Substitutions in a nanobody against a Sulfitobacter Asp/Glu racemase

The target is an Asp/Glu racemase from Sulfitobacter.

Target sequence: MASIICLHTARVHVATFAALFGEAGFAGTVDHVVRPGLLARARASGAGAVRADLDRTVDDMAGADAVLCTCSTLGPLIDDLARTDPRLVRIDRPMMTRAATLGGAALVVICLDSTRAATLDLLHDIAAQKDVDLRAEPLLCAEAWPLFEAGRTDDFARALAAKVRHKVAQRQDLRSVVLAQASMMGAQDHLADIGLPVLSSPPLAVDRAIAIARS

Starting nanobody, numbered sequentially along the chain: QVQLAESGGGLVQAGGSLRLSCAASGRTFRLSRMGWFRQAPGKERDFVAGIYLKDGETYYADSVKGRFTITRDNYKNTLYLQMDSLKPEDTAVYYCKGAYGGRIRDPAIDVWGQGTLVTVSS

The two are predicted to dock like this:
Amino acid sequence: MASIICLHTARVHVATFAALFGEAGFAGTVDHVVRPGLLARARASGAGAVRADLDRTVDDMAGADAVLCTCSTLGPLIDDLARTDPRLVRIDRPMMTRAATLGGAALVVICLDSTRAATLDLLHDIAAQKDVDLRAEPLLCAEAWPLFEAGRTDDFARALAAKVRHKVAQRQDLRSVVLAQASMMGAQDHLADIGLPVLSSPPLAVDRAIAIARS
Amino acid sequence: QVQLAESGGGLVQAGGSLRLSCAASGRTFRLSRMGWFRQAPGKERDFVAGIYLKDGETYYADSVKGRFTITRDNYKNTLYLQMDSLKPEDTAVYYCKGAYGGRIRDPAIDVWGQGTLVTVSS
């Protein structure tokens, strides 16, 4: 029976990803491991400060067929470790791969300016590797972030969606919308009618983890 | 497939009005949003007005706010652009755009009409 571990740095994601694996019909086991200290140290001292601890954490998961790390701040480290551990899935890589495949102009929604560079770098790196013409246009929605922090996730999703709908209506050239943070997934429900692919990381990352676990 | 056909363009004096129509045919139930764009000689195609078909929410370029009105007749599958207080700067070929798809199994598709010329004389 296939086994997947989700490595989280916030407990709020446990229920979210458990539901997504259930909706995907995954018949194997999914375990959830929450390590808030990894994120706290990465924020305080930089991602390099947690590299050895993250490496040990994923090594201790030897029984898992796939490991999905849902923390985007740890994403670059997960990519580095994945070079020698093919079980590992970086939360936003499957989404960015889909965006690059679509090509053209991608509207990249962000709420934390501190994540802008890593988000755009990943997308541009994938596009370069695939030799596709992709133009990433960031849409900063920082004013909405306090709603998420207050637990007002429906209000957060609607605020993001309103800003996206306004921008999309005005553009003749967008090929996709990328909801760059996992917290934004709920905005998809309010963007079903924009006539563009709206990409979020959690569903695509779950699909990728399942594909790895079955292989 | 969706096809779009514009009509209603022509020559009008500054300060006058025109109403453009865009007839949609084919699988029109698939459309999720529509809009008007225009292209003046030697310039890029610019946004004029758009509408989301589910809730009727509308958007306008700043240069046309208060002068132009986008509406849709759901039963005739026709998009309209009422253009009032026309200026020589509004002279352009006007294009109707429709958009649909972009779901998991449906590609995003943009469709364009052939364009209709609006000339505003001073």

The structures and binding effects below, however plausible, were all computed rather than measured.

The first variant combined S32Y in CDR1 with Y100D in CDR3. The binder's Ser32 lay against the target's Asp193 and hydrogen-bonded to the backbone of Asp193 and Gly195, while Tyr100 only grazed the target's Gly195. In this variant, the predicted hold on the target was far weaker than that of the starting design, which remained the reference. No reliable binding arrangement emerged. Tyrosine may have been too bulky for the serine's place, but either substitution could have been responsible.

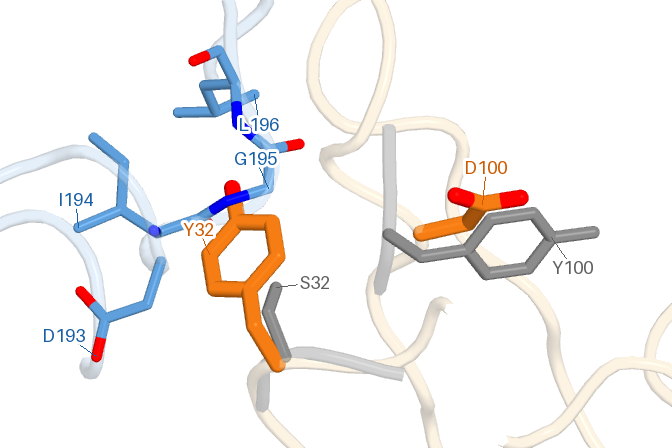
S32Y and Y100D laid onto the earlier pose near target residues Asp193 to Leu196, with old side chains gray, new ones orange and the target's residues blue. The close-ups each come from a single predicted structure, whose polar contacts are dashed; only those that persist from model to model count as bonds in the text.

Next came R33K. The binder's Arg33 packed against the target's Val168 and Ile194 and hydrogen-bonded to the Ile194 backbone. The predicted verdict was that binding was strongly destabilized, and the complex could not be modelled with confidence. Lysine keeps the charge, so arginine's reach or its flat, hydrogen-bonding guanidinium group probably mattered.

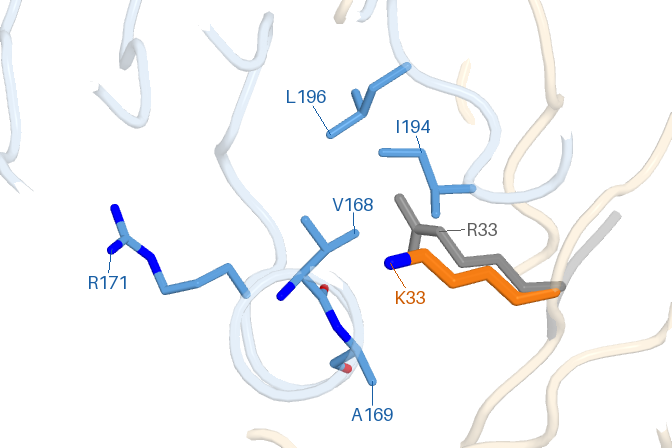
R33K laid onto the earlier pose beside the target's Val168 and Ile194.

R33M replaced the same arginine, with its contacts to the target's Val168 and Ile194, by an uncharged chain. Relative to the reference, this made a much poorer predicted binder, with no dependable placement. Methionine offers greasy surface but cannot donate a side-chain hydrogen bond, suggesting that packing alone was insufficient here.

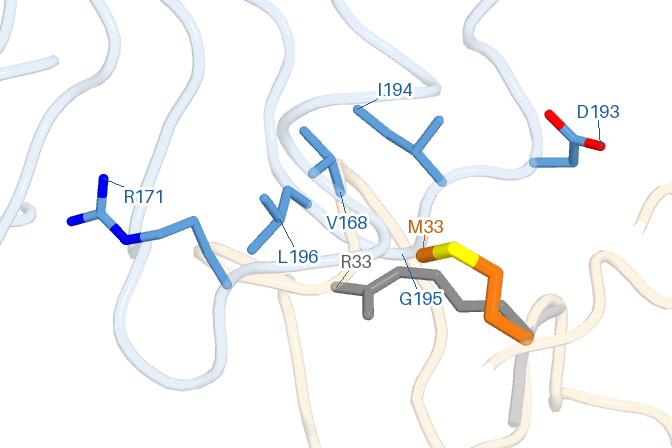
R33M laid onto the earlier pose near the target's Val168, Ile194 and Gly195.

Y52H changed a CDR2 tyrosine that rested on the target's Arg165, Ala169 and Ile194 and hydrogen-bonded to the Arg165 backbone. According to the prediction, the binder became far worse at holding the target, and its position was uncertain. Histidine's smaller, more polar ring likely covered this largely nonpolar patch poorly.

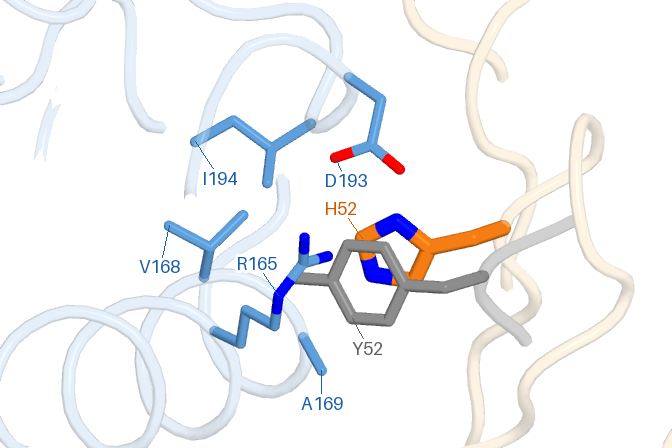
Y52H with the target's Arg165, Ala169 and Ile194.

Y52R was then paired with E57A, changing both that tyrosine and a binder glutamate that formed a salt bridge with the target's Arg165. Against the reference, the pair was predicted to leave a much poorer binder. No convincing complex resulted. Adding a positive charge beside Arg165 while removing a negative one looked unfavorable, though the two effects were not separated.

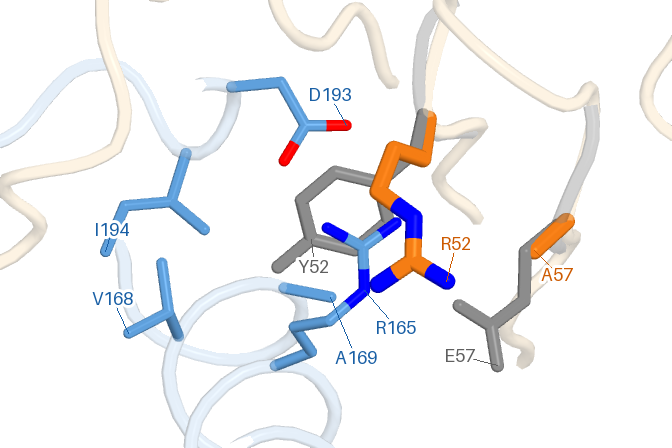
Y52R and E57A laid onto the earlier pose around the target's Arg165 and Ala169.

Y59E altered another CDR2 tyrosine, which lay on the target's His166 and Ala169. The modelled hold on the target was far weaker, and the binder had no well-defined position. A short, charged side chain presumably could not replace a broad ring resting on the helix.

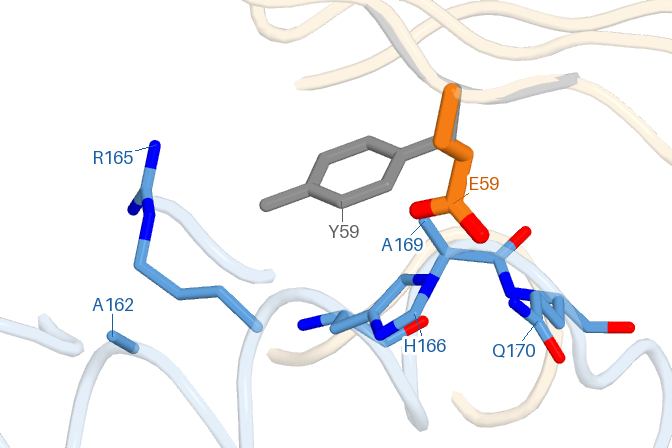
Y59E laid onto the earlier pose by the target's His166 and Ala169.

The next variant combined Y52F with G101V. The binder's Tyr52 had its packing and hydrogen bond at the target's Arg165, while Gly101 in CDR3 just brushed the target's Gly195 and Leu196. The computed verdict was strongly stabilizing for binding, and this became the reference. Phe52 still covered Arg165, Ala169 and Ile194 without the hydrogen bond, and Val101 packed against Gly195 and Leu196. Elsewhere, the binder's Lys54, Arg105 and Pro107 gained packing on the target's Asp193, Leu204 and Leu102, respectively, while Ser32 lost its hydrogen bonds to the target backbone. Valine may have filled a gap and steadied CDR3, but neither substitution was tested alone.

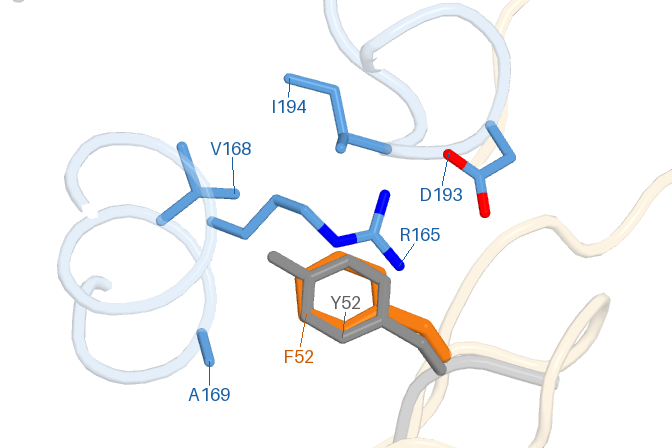
Y52F with the target's Arg165, Ala169 and Ile194.

Y100R replaced the binder tyrosine that grazed the target's Gly195. Relative to the new reference, it gave a far poorer predicted binder, without a trustworthy pose. Such a slight contact did not explain the loss; the tyrosine may have supported the shape of CDR3.

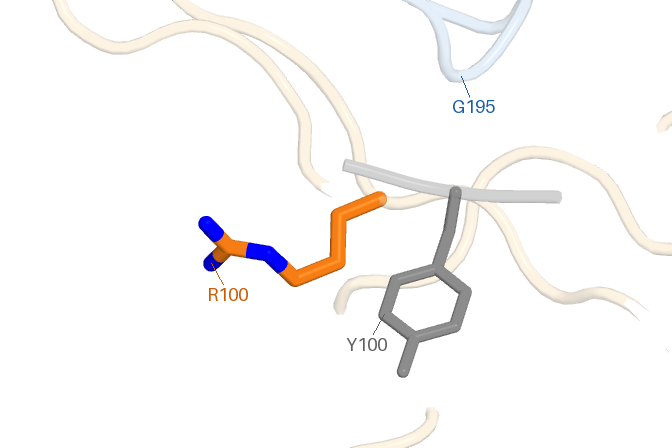
Y100R near the target's Gly195.

S32Y returned, this time with R105L. The binder's Ser32 rested on the target's Asp193, while Arg105 packed on the target's Leu204, formed a salt bridge with Asp207 and hydrogen-bonded through its backbone to Arg98. According to the prediction, the pair was much worse at holding the target, and no clear binding mode was found. Crowding at position 32 and loss of the salt bridge were both plausible causes.

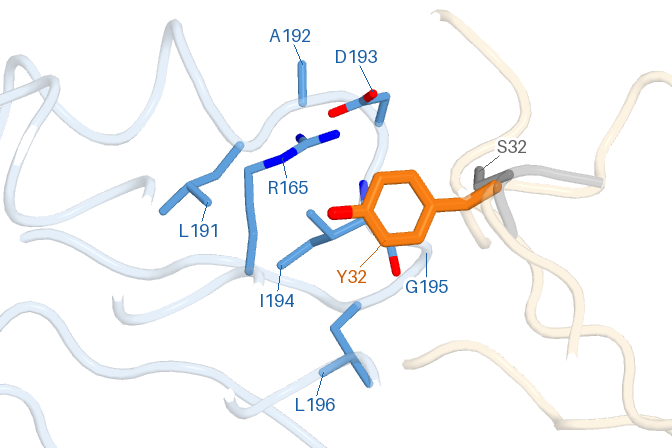
S32Y laid onto the earlier pose beside the target's Asp193, Ile194 and Gly195.

Y100F removed only the hydroxyl from the binder tyrosine near the target's Gly195. Against the reference, it was predicted to leave a far poorer binder, which could not be placed reliably. A ring alone was apparently insufficient, although the target contacts did not reveal why.

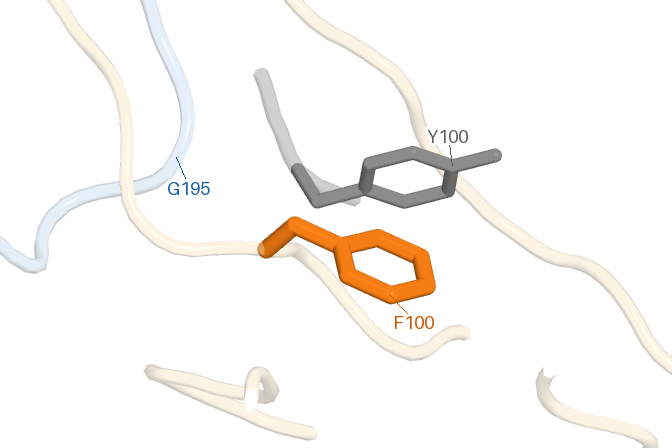
Y100F near the target's Gly195.

F52M and Y100T together replaced the binder's ring over the target's Arg165, Ala169 and Ile194 and its ring near Gly195. The expected hold on the target was much weaker, with no settled arrangement. Since other changes at position 100 had been damaging by themselves, this said little about methionine at 52.

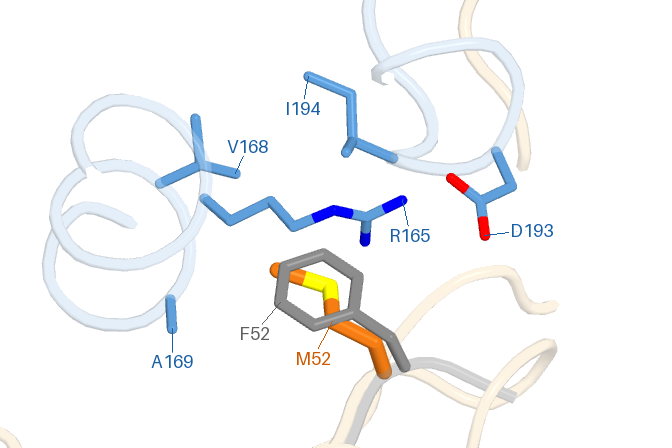
F52M with the target's Arg165, Ala169 and Ile194.

S32A removed the hydroxyl from the binder serine lying on the target's Asp193. The prediction rated it strongly destabilizing for binding and gave no dependable complex. The contacts offered little explanation, as this serine no longer hydrogen-bonded to the target in the reference.

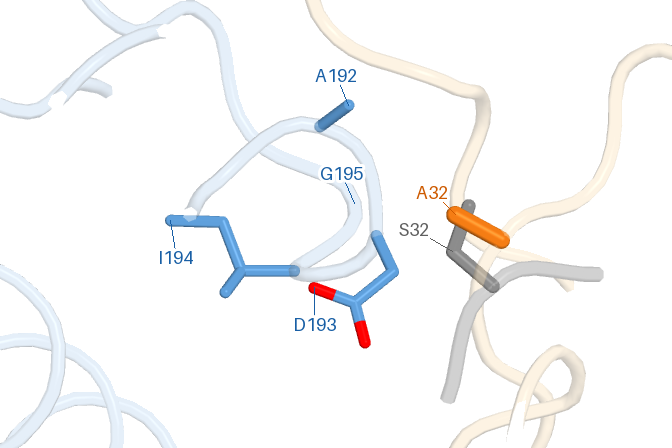
S32A beside target residues Ala192 to Gly195.

G102D changed a CDR3 glycine that had no consistent contact with the target. Relative to the reference, it made a better predicted binder and was carried forward. Asp102 had no consistent contact either, so any benefit was probably indirect, perhaps a less flexible loop or a charge better suited to this arginine-rich face of the target.

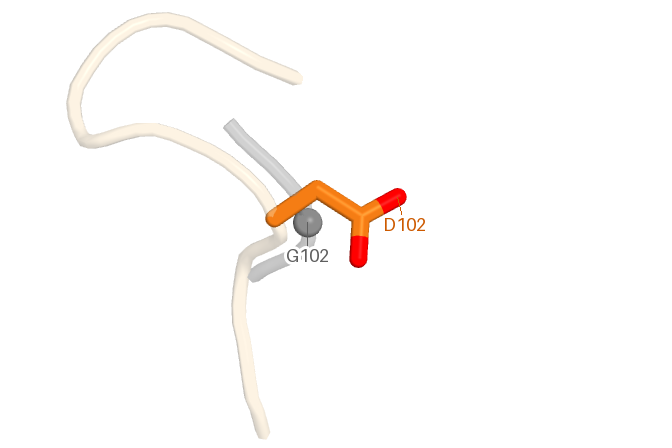
G102D, with no target residue close enough to be drawn.

K97T was combined with Y100S. The binder's Lys97 hydrogen-bonded to the backbone of the target's Gln172, and Tyr100 still skimmed Gly195. According to the prediction, this variant was far worse at holding the target, and its placement was unresolved. Threonine was probably too short to reach that backbone, but losing Tyr100 could have been enough.

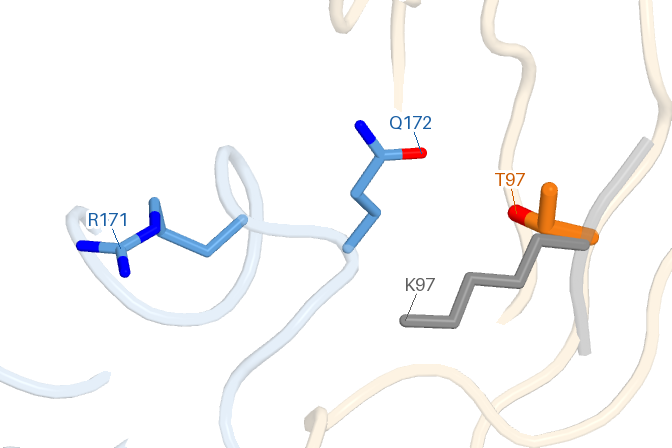
K97T laid onto the earlier pose by the target's Arg171 and Gln172.

S32A was then tried with P107S. The binder's Ser32 lay on the target's Asp193, and Pro107 on the target's Leu102. Against the reference, the pair was predicted to leave a better binder, and it became the new reference. Ala32 only lightly touched Asp193, Ile194 and Gly195, as Ser107 did Leu102 and Pro197. The binder's Ala108 moved its packing from the target's Leu196 to Arg175, and Arg105 lost its salt bridge to Asp207. Removing proline may have let CDR3 resettle. Still, P107S was never isolated, and Asp102 had arrived since S32A was tested alone, so the effect of Ala32 evidently depended on context.

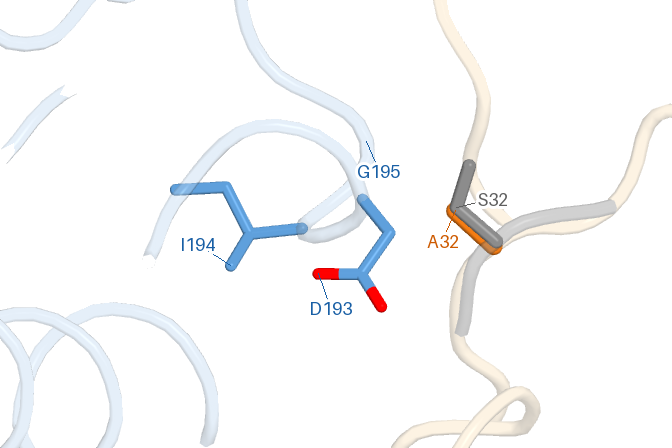
S32A beside the target's Asp193, Ile194 and Gly195.

R33L came with Y100W. The binder's Arg33 now packed on the target's Val168 and hydrogen-bonded to the backbone of Ile194 and Gly195, while Tyr100 still grazed Gly195. The predicted hold was weaker, so the reference stood. Leu33 made only glancing contact with Val168, Ala169 and Ile194, and Trp100 with Gly195. Losing the arginine's hydrogen bonds fitted the earlier results at 33, though tryptophan may have contributed.

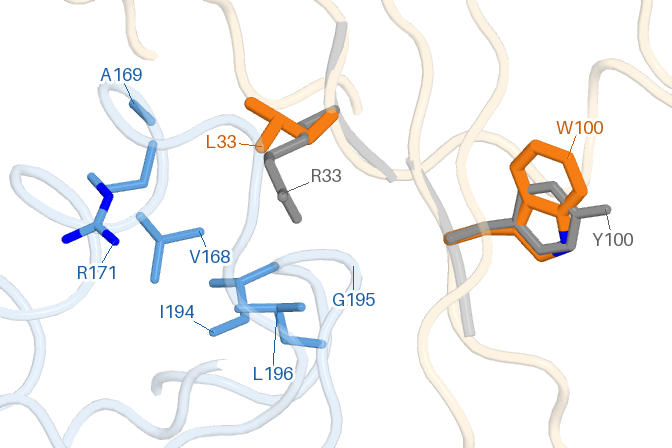
R33L and Y100W near the target's Val168, Ile194 and Gly195.

F52Y was paired with V101Y. The binder's Phe52 covered the target's Arg165, Ala169 and Ile194, and Val101 packed on Gly195 and Leu196. The computed verdict was roughly neutral for binding, and the reference was retained. Tyr52 kept the packing and hydrogen-bonded to the backbone of Arg165 and Ala169. Tyr101 packed on the target's Gly195 and Pro197, hydrogen-bonded to Arg98 and made a backbone-to-backbone hydrogen bond with Gly195, while the binder's Arg33 lost its bond to Gly195. The new polar contacts may merely have repaid that loss and the cost of shedding water.

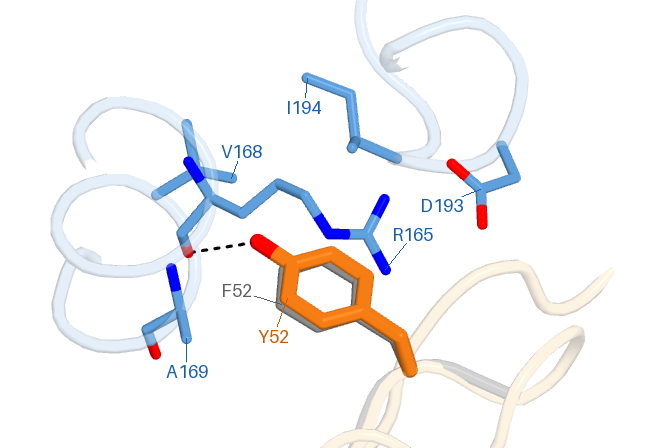
F52Y with the target's Arg165, Ala169 and Ile194.

The best design overall carried S32A, Y52F, G101V, G102D and P107S. It was predicted to bind far better than the start, with a confidently modelled interface.

Final sequence: QVQLAESGGGLVQAGGSLRLSCAASGRTFRLARMGWFRQAPGKERDFVAGIFLKDGETYYADSVKGRFTITRDNYKNTLYLQMDSLKPEDTAVYYCKGAYVDRIRDSAIDVWGQGTLVTVSS

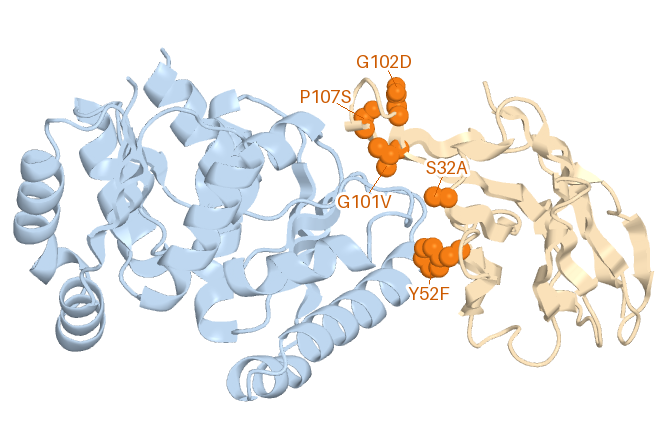
The final complex, with the target pale blue, the binder pale orange and side chains that differ from the start as orange spheres.

For this target, the predictions favored a binder that covered the helix around Arg165 to Ala169 and reached the exposed backbone of the neighboring loops. That meant arginine at binder position 33 for the backbone of the target's Ile194 and Gly195, phenylalanine or tyrosine at 52, and tyrosine at 59. Valine at 101, or tyrosine in the one pairing tried, suited the surface around the target's Gly195.

The favored design also set the binder's Asp55 and Glu57 against the target's Arg165, and Asp106 against Arg98. Its Lys97 reached the backbone of the target's Arg171 and Gln172, and framework residues Phe37, Arg45, Phe47 and Trp112 covered the target from Ala169 to Gln172. None of these was varied alone.

The predictions argued against replacing the binder's Arg33, putting histidine at 52 or glutamate at 59, and, less certainly, adding bulk at 32. They also favored keeping Tyr100 and adopting Asp102 although neither made much target contact, and favored Ala32 only alongside Asp102 and Ser107.